Q: The target is an RpiR family transcriptional regulator from Bacillaceae.

Target sequence: MSNVRSGALRMIAEMTDQLAPSEKKLAAYVIENPSQAIGMTASQLAEASGTSSAAVVRFSKSVGYKGFQQLKIKIAGELTKDYDEGFHDLHPGEEPEAVVAKMTNNSIQTLKETLQTLQVDQLEKAVEAIAGSGVVHFFGVGASHIIAQDAELKLSRINKRAHSFSDFHVAAMHVANVQPGDVVFGISFSGETFEVERIMQLAKKRGATTIGLTRFGVSRVGKVSDILLQTSTSKESTFRSGATSSRIAQLTVIDILFMLLANNQYDTVIKHLEETRSAINFIRKQ

Starting minibinder: MSIEEMIEEVVRKTREVIETGRFSDEGAIDLLRNMLMLLVQFIEEGDEEYIREILEVLLRFLQ

Folding the sequences together gives this model.
Amino acid sequence: MSNVRSGALRMIAEMTDQLAPSEKKLAAYVIENPSQAIGMTASQLAEASGTSSAAVVRFSKSVGYKGFQQLKIKIAGELTKDYDEGFHDLHPGEEPEAVVAKMTNNSIQTLKETLQTLQVDQLEKAVEAIAGSGVVHFFGVGASHIIAQDAELKLSRINKRAHSFSDFHVAAMHVANVQPGDVVFGISFSGETFEVERIMQLAKKRGATTIGLTRFGVSRVGKVSDILLQTSTSKESTFRSGATSSRIAQLTVIDILFMLLANNQYDTVIKHLEETRSAINFIRKQ
Amino acid sequence: MSIEEMIEEVVRKTREVIETGRFSDEGAIDLLRNMLMLLVQFIEEGDEEYIREILEVLLRFLQ
């Protein structure tokens, strides 16, 4: 997480009150114009800040560097970090600190992209369909089955009848008997999982509502989804399977959906309590 | 990798970025320009350690 090199501008800002007056002018200029400052000679920076070349050297040493040359390199490295937010490939033999940073950054980037692609109107439709359903059937194969199991467990906490399946033939047997008003929820990160597409096609034939959870883009599963929830188009590491970032994105969408369902259930309970109170009041007035 | 090889790679990557428009952010182009100016300053000063350090920053940025 924390990186000492990321602190050159932060160090300057923290030390400003301790600096001599000419060095304070330099600190202000560098903090406000860091990209320009790294392209300047000491003479040019002195002119731009109303100070001297000697003050630039003193300033660089005061904030902990060998001289202005080293300070400029450290600032340059810090500024390039603003452009490190993209996905990073993992390489064989990387140090644990690099693995931690890259994996964490990739997960954060995946969630930021999911925030941009996930449509609130689709979430609301999913909440409505699930809340009104008699049962929800979750289906996903391989790693997506883990997401299906998580969703089943969460729905049981709010007393919503749900089942999860990983086996295609077992899922087909159950979905063959779904009814209008039931929900079949297919989970496929790629959206191209043949088994998931086919189970959802069967569900549609039986009149159930289909909900798909896929990455962003046009897909087999997306085409057979009445309601489609989409995650990011995560860039996957070649060394470590991208399944890690996709699982985090899918679990986050399930968590959001669960919280929306729990809130909806709360509103329903409050409405029932008010109706009960009104009915009791009506009876007592007779 | 030698300093000469690193400079050749930086030049090649910079041309690629400019020709393809890979950096659409004005801030990224501005930062690249200022780092190249810093590289030129270090080459004129002849300090091989600093030349290598800024080349490494540039190559990571241009990857």

All structures and outcomes here come from computer prediction, not from measurement.

What do the binder swaps L38F and F42R, both in helix 2, do?

A: Together they are predicted to be harmful. Leu38 rests against target Lys72, and the larger Phe also reaches Ile38, Gln69 and Ile73. Arg42 hydrogen-bonds to target Gln69 but gives up the contact Phe42 has with Ile73. Binder Glu45 loses its own bond to Gln69, and binder Asn34 leaves target Ile38. Either swap could be responsible.

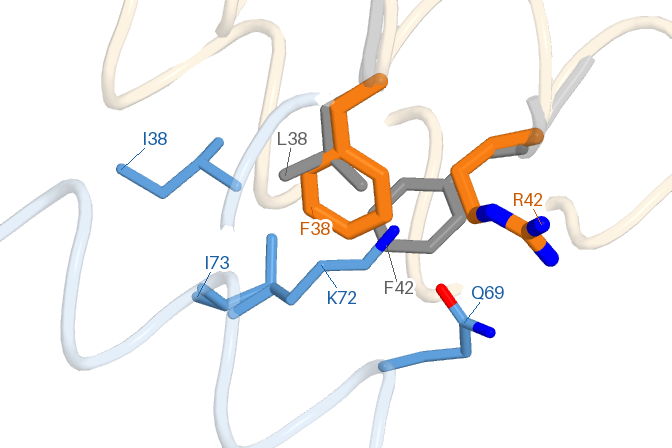
L38F and F42R beside target Ile38, Gln69, Lys72 and Ile73, with old side chains gray, new ones orange and target residues blue. Dashes in these pictures mark polar contacts in a single prediction; only those that persist from model to model count as bonds in the text.

Q: Back on the baseline, the best design so far, what about L31Q with L38I?

A: This variant is predicted to be very harmful, with no reliable binding arrangement. Binder Leu31 normally nestles against target Leu79, Thr80 and Tyr83, a largely nonpolar patch that may suit Gln poorly. Ile38 also brings a branch near the backbone where Leu meets target Lys72, so the blame cannot be assigned.

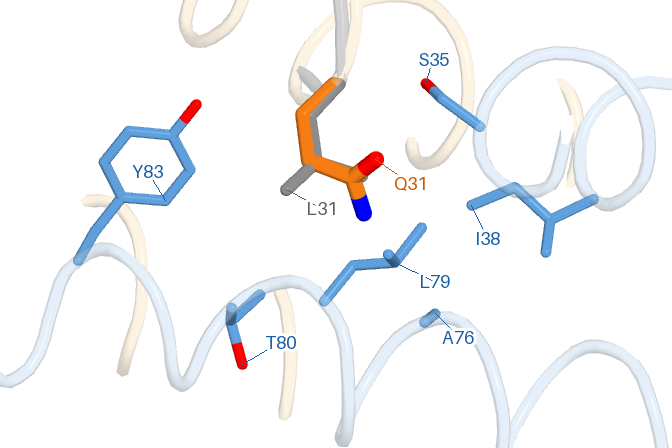
L31Q overlaid on the baseline pose, near target Leu79, Thr80 and Tyr83.

Q: And F42H alone?

A: It is predicted to be severely harmful, and the binder's placement becomes uncertain. Phe42 lies against target Gln69 and Ile73. His keeps a ring but is more polar, which suggests that covering Ile73 calls for nonpolar surface.

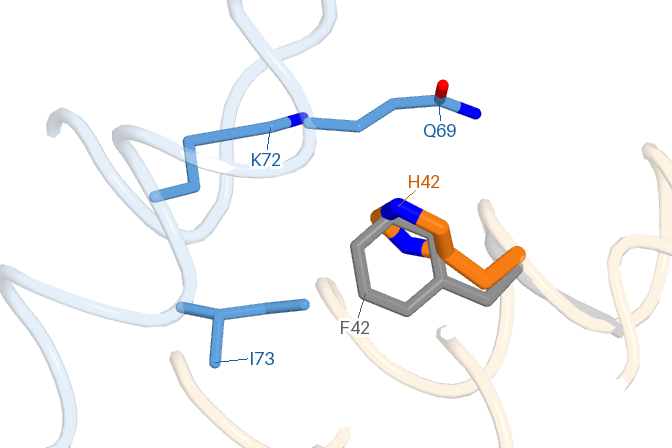
F42H overlaid on the baseline pose, near target Gln69, Lys72 and Ile73.

Q: How do L31H and E45Q fare?

A: They are predicted to be very harmful, leaving no dependable model of the complex. His puts polar atoms where Leu31 meets target Leu79, while Gln removes the charge from Glu45, the helix 2 partner of target Gln69. Both changes could matter.

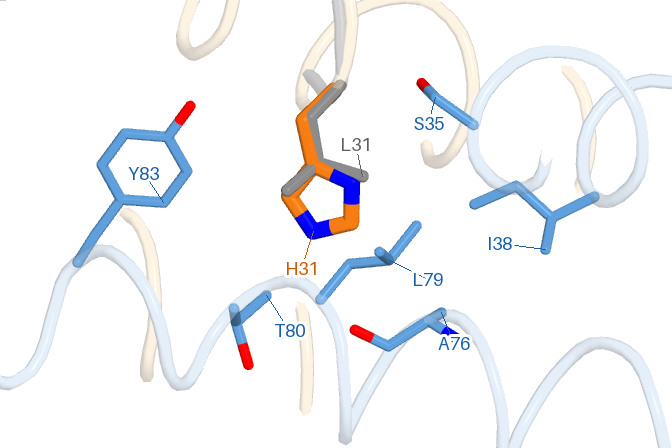
L31H overlaid on the baseline pose, near target Ser35, Leu79, Thr80 and Tyr83.

Q: What happens with N34D, in helix 2?

A: The swap is predicted to be harmful. Asn34 hydrogen-bonds to the side chain and backbone of target Ser35, and touches Ile38 and Gly39. Asp keeps the side-chain bond but loses the backbone bond and Gly39, and binder Asp30 lets go of Ser35 too. Asp lacks the amide's hydrogen donor, and its charge may repel Asp30 a helical turn away.

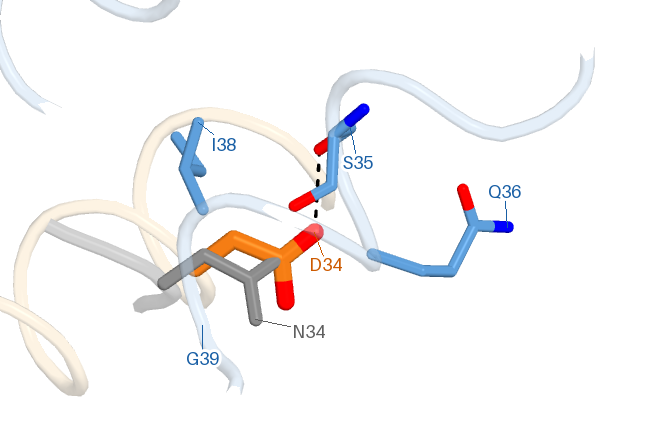
N34D beside target Ser35, Gln36, Ile38 and Gly39.

Q: What about L38I with Q41I?

A: This pair is predicted to be highly harmful, and no credible pose emerges. Binder Gln41, in helix 2, hydrogen-bonds to target Lys72 and the backbone of Gly39, which an Ile side chain cannot do. That is a plausible cause, though reshaping Leu38 beside Lys72 may contribute.

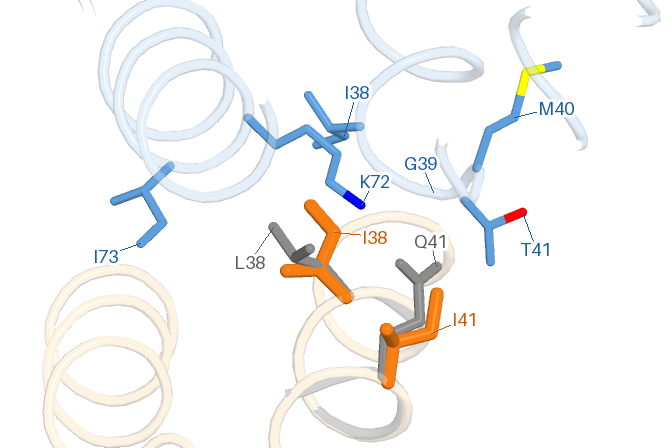
L38I and Q41I overlaid on the baseline pose, near target Gly39, Thr41, Lys72 and Ile73.

Q: Suppose L31H is paired with F42Y?

A: The combination is predicted to be harmful. The binder shifts, with His31 hydrogen-bonding to target Ser35 and Thr80, keeping Leu79 but leaving Tyr83. Tyr42 stays against target Gln69 and Ile73 and bonds to their backbone. Binder Glu53 gains a salt bridge to target Lys74, while binder Asp30 loses Ser35 and Met35 loses Thr80. The new polar contacts apparently do not repay what is disturbed.

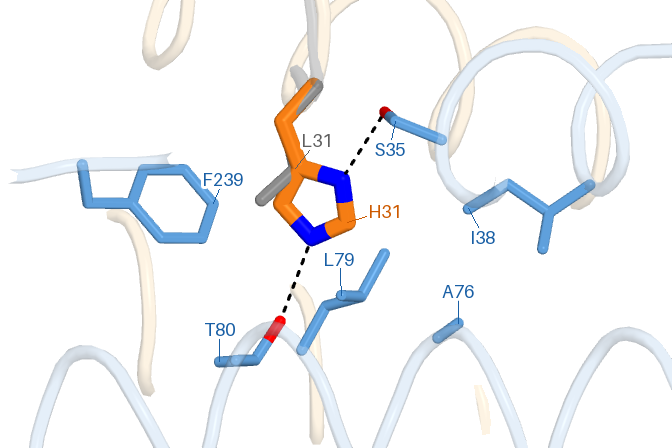
L31H near target Ser35, Leu79, Thr80 and Phe239, with the old binder overlaid on the new pose.

Q: What comes of D30H and F61H?

A: They are predicted to be very harmful, and the binder finds no convincing position. Asp30, in helix 2, normally bonds to target Ser35, and Phe61, in helix 3, lies against target Thr80 and Tyr83. His could disrupt the first site's geometry, make the second too polar, or both.

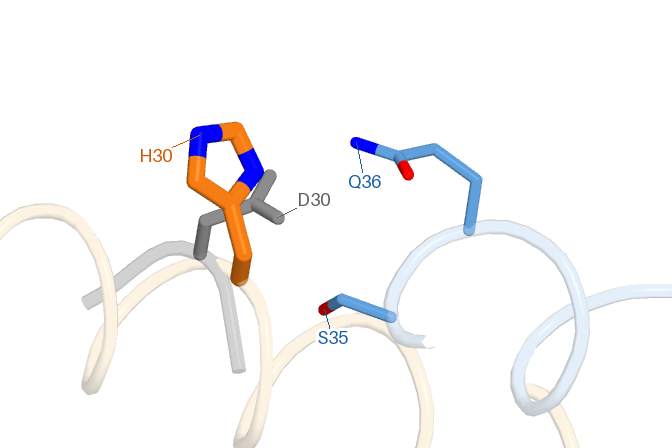
D30H overlaid on the baseline pose, near target Ser35 and Gln36.

Q: And V57I, in helix 3?

A: It is predicted to be helpful, and becomes the baseline. Val57 touches target Ala76 and Gly77, whereas Ile touches only Gly77 in this model. Binder Asp25, in a loop, gains a hydrogen bond to target Tyr83. The extra carbon may fill space over the tiny glycine and adjust the binder's seating, though the local contacts do not establish that.

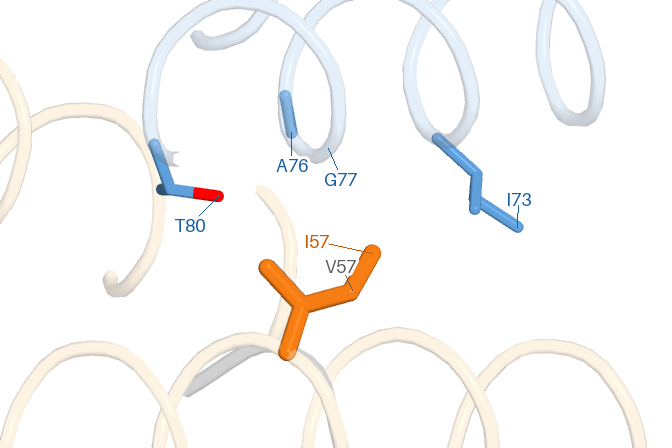
V57I beside target Ile73, Ala76, Gly77 and Thr80.

Q: With Ile57 in place, what do D25E and F61L do?

A: The prediction is that they are very harmful. The longer Glu25 trades target Tyr83 for a bond to Thr233 and approaches Glu113, another negative charge. Leu61 still touches target Thr80 and Tyr83, but binder Asp30 loses its bonds to Ser35 and Gln36, and binder Leu31 loses Thr80. Repulsion and the missing aromatic ring are both possible causes.

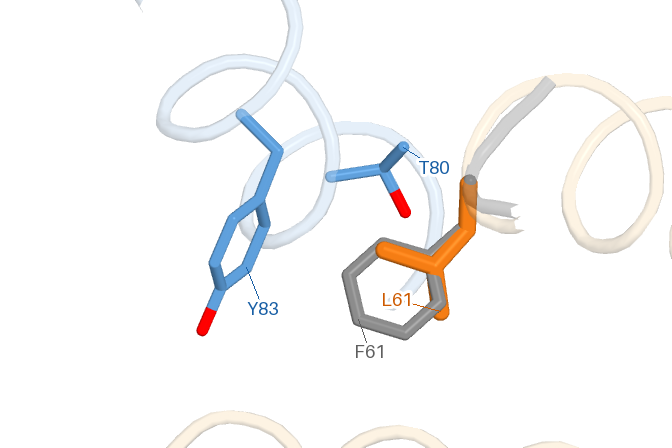
F61L near target Thr80 and Tyr83, with the old binder overlaid on the new pose.

Q: How about L31K with F42R?

A: These swaps are predicted to be severely harmful, with no trustworthy docking. Each puts a positive charge where a hydrophobic side chain covers the target, at Leu79 and Ile73 respectively. Burying such charges is probably costly.

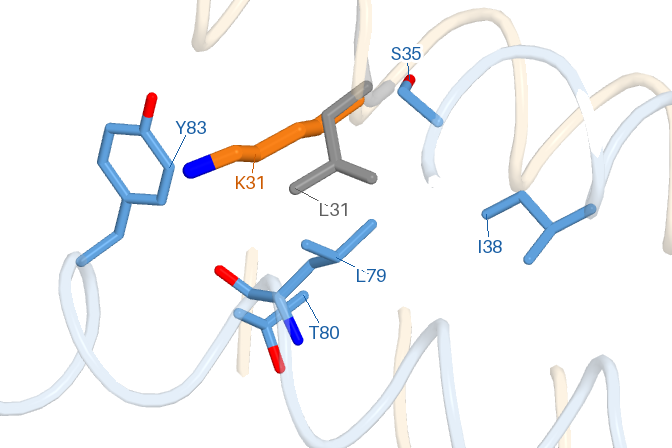
L31K overlaid on the baseline pose, near target Leu79, Thr80 and Tyr83.

Q: What about A28Q and M37K, both in helix 2?

A: This variant is predicted to be helpful, and both swaps enter the baseline. Gln28 touches target Tyr83 as Ala did, and Lys37 touches target Gly39 as Met did. These positions evidently accept polar side chains, but the unchanged contacts explain neither the gain nor which swap supplies it.

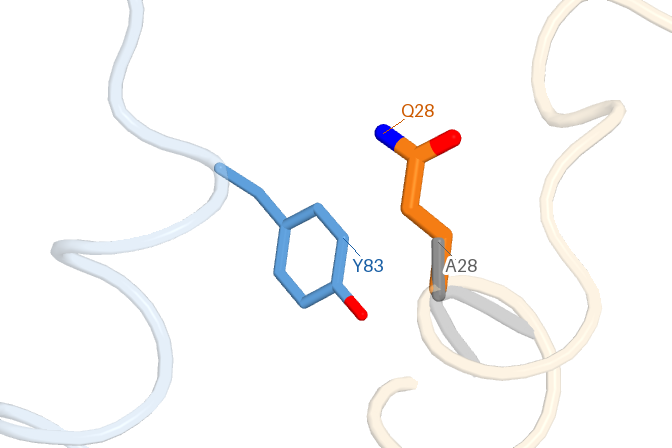
A28Q near target Tyr83, with the old binder overlaid on the new pose.

Q: And E53Q with Q63N?

A: They are predicted to be harmless, making no real difference, and are not kept. Gln53, in helix 3, leans on target Ile73 as Glu did, so that contact seems not to need a charge. Binder residue 63, at the chain's end, has no lasting target partner either way. Binder Gln41 picks up a contact with target Thr41, without evident benefit.

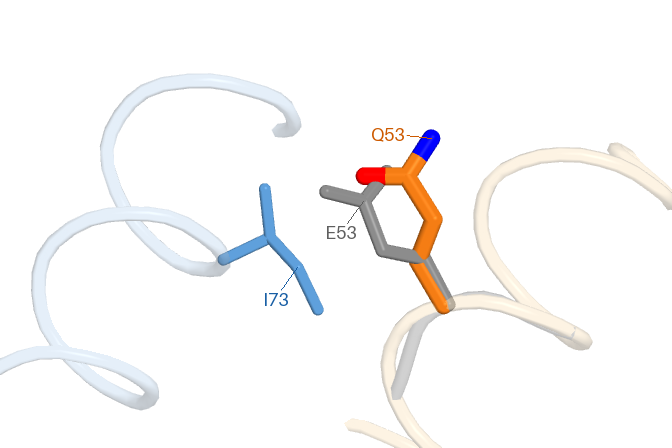
E53Q near target Ile73, with the old binder overlaid on the new pose.

Q: What follows from L31Y and E45L?

A: The pair is predicted to be very harmful, leaving the binding mode unresolved. Tyr may be too bulky or polar for Leu31's place among target Leu79, Thr80 and Tyr83, and Leu45 cannot hydrogen-bond to target Gln69. Their effects cannot be separated.

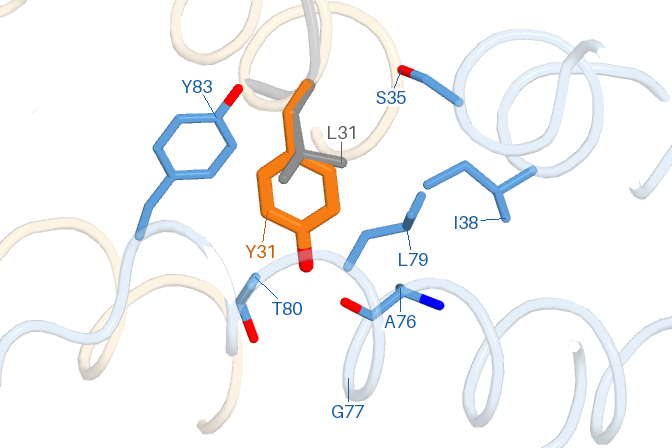
L31Y overlaid on the baseline pose, near target Ala76, Leu79, Thr80 and Tyr83.

Q: How do F42V and I54L turn out?

A: They are predicted to be helpful, and both are carried forward. Val42 gives up target Gln69 but keeps Ile73, while Leu54, in helix 3, only grazes target Ala76, as Ile did. Binder Leu38 now also reaches target Ile38 and Ile73, and binder Glu53 forms a salt bridge with Lys74. A smaller nonpolar residue at 42 may let its neighbours settle closer, although Leu54 could share the credit.

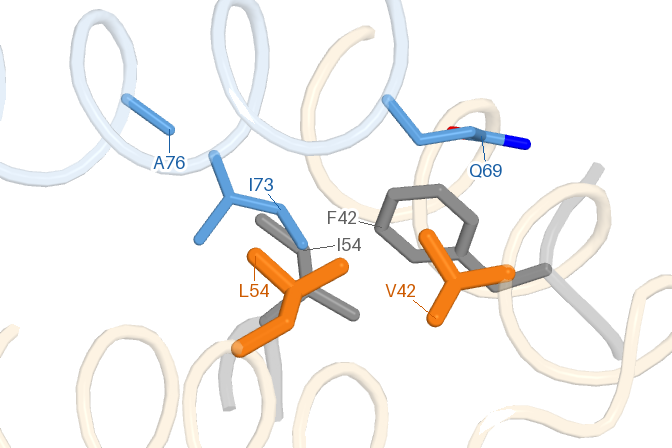
F42V and I54L beside target Gln69, Ile73 and Ala76.

Q: And V11A, in helix 1?

A: It is predicted to be harmless, with essentially no change, so the baseline stands. Neither Val nor Ala there makes consistent contact with the target.

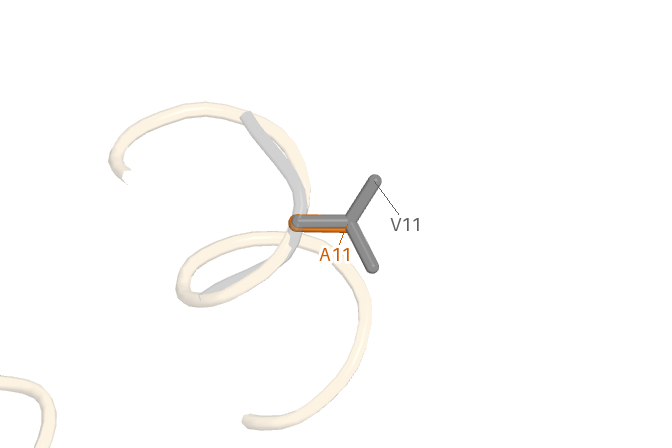
V11A with the old binder overlaid on the new pose, and no target residue near enough to draw.

Q: Which design is best overall?

A: The one carrying A28Q, M37K, F42V, I54L and V57I, which is predicted to be far better than the start and has a confidently modelled interface.

Final sequence: MSIEEMIEEVVRKTREVIETGRFSDEGQIDLLRNMLKLLVQVIEEGDEEYIRELLEILLRFLQ

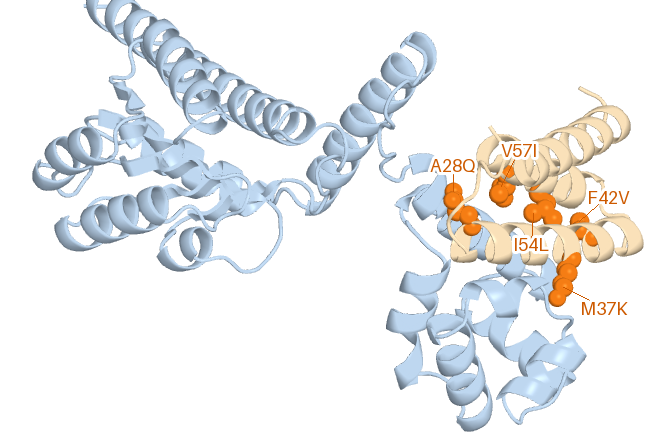
The final complex, with the target pale blue, the binder pale orange and side chains that differ from the start as orange spheres.

Q: What does this target want from a binder?

A: The predictions favor nonpolar side chains from binder helices 2 and 3 along the target helix spanning Gln69 to Asp84. Leu31, Met35 and Phe61 gather around target Thr80, Ile57 covers Gly77, and Leu38, Val42 and Tyr50 surround Ile73. Position 42 seems to need nonpolar character more than a ring.

Around that core, they favor specific polar partners: binder Asp30 and the Asn34 amide for target Ser35, Gln41 for Gly39 and Lys72, Glu45 for Gln69, and the short Asp25 for Tyr83. The final model also has salt bridges from binder Glu53 to target Lys74 and from Arg60 to Asp84, though their value is not isolated. Binder positions 28 and 37 accept long polar residues.

The predictions argue against His at binder position 42 and Asp at 34. Less certainly, because those swaps come in pairs, they discourage replacing Leu31, Leu38 or Phe61, putting Arg at 42, removing the hydrogen-bonding groups at 41 and 45, or extending an acid toward target Glu113.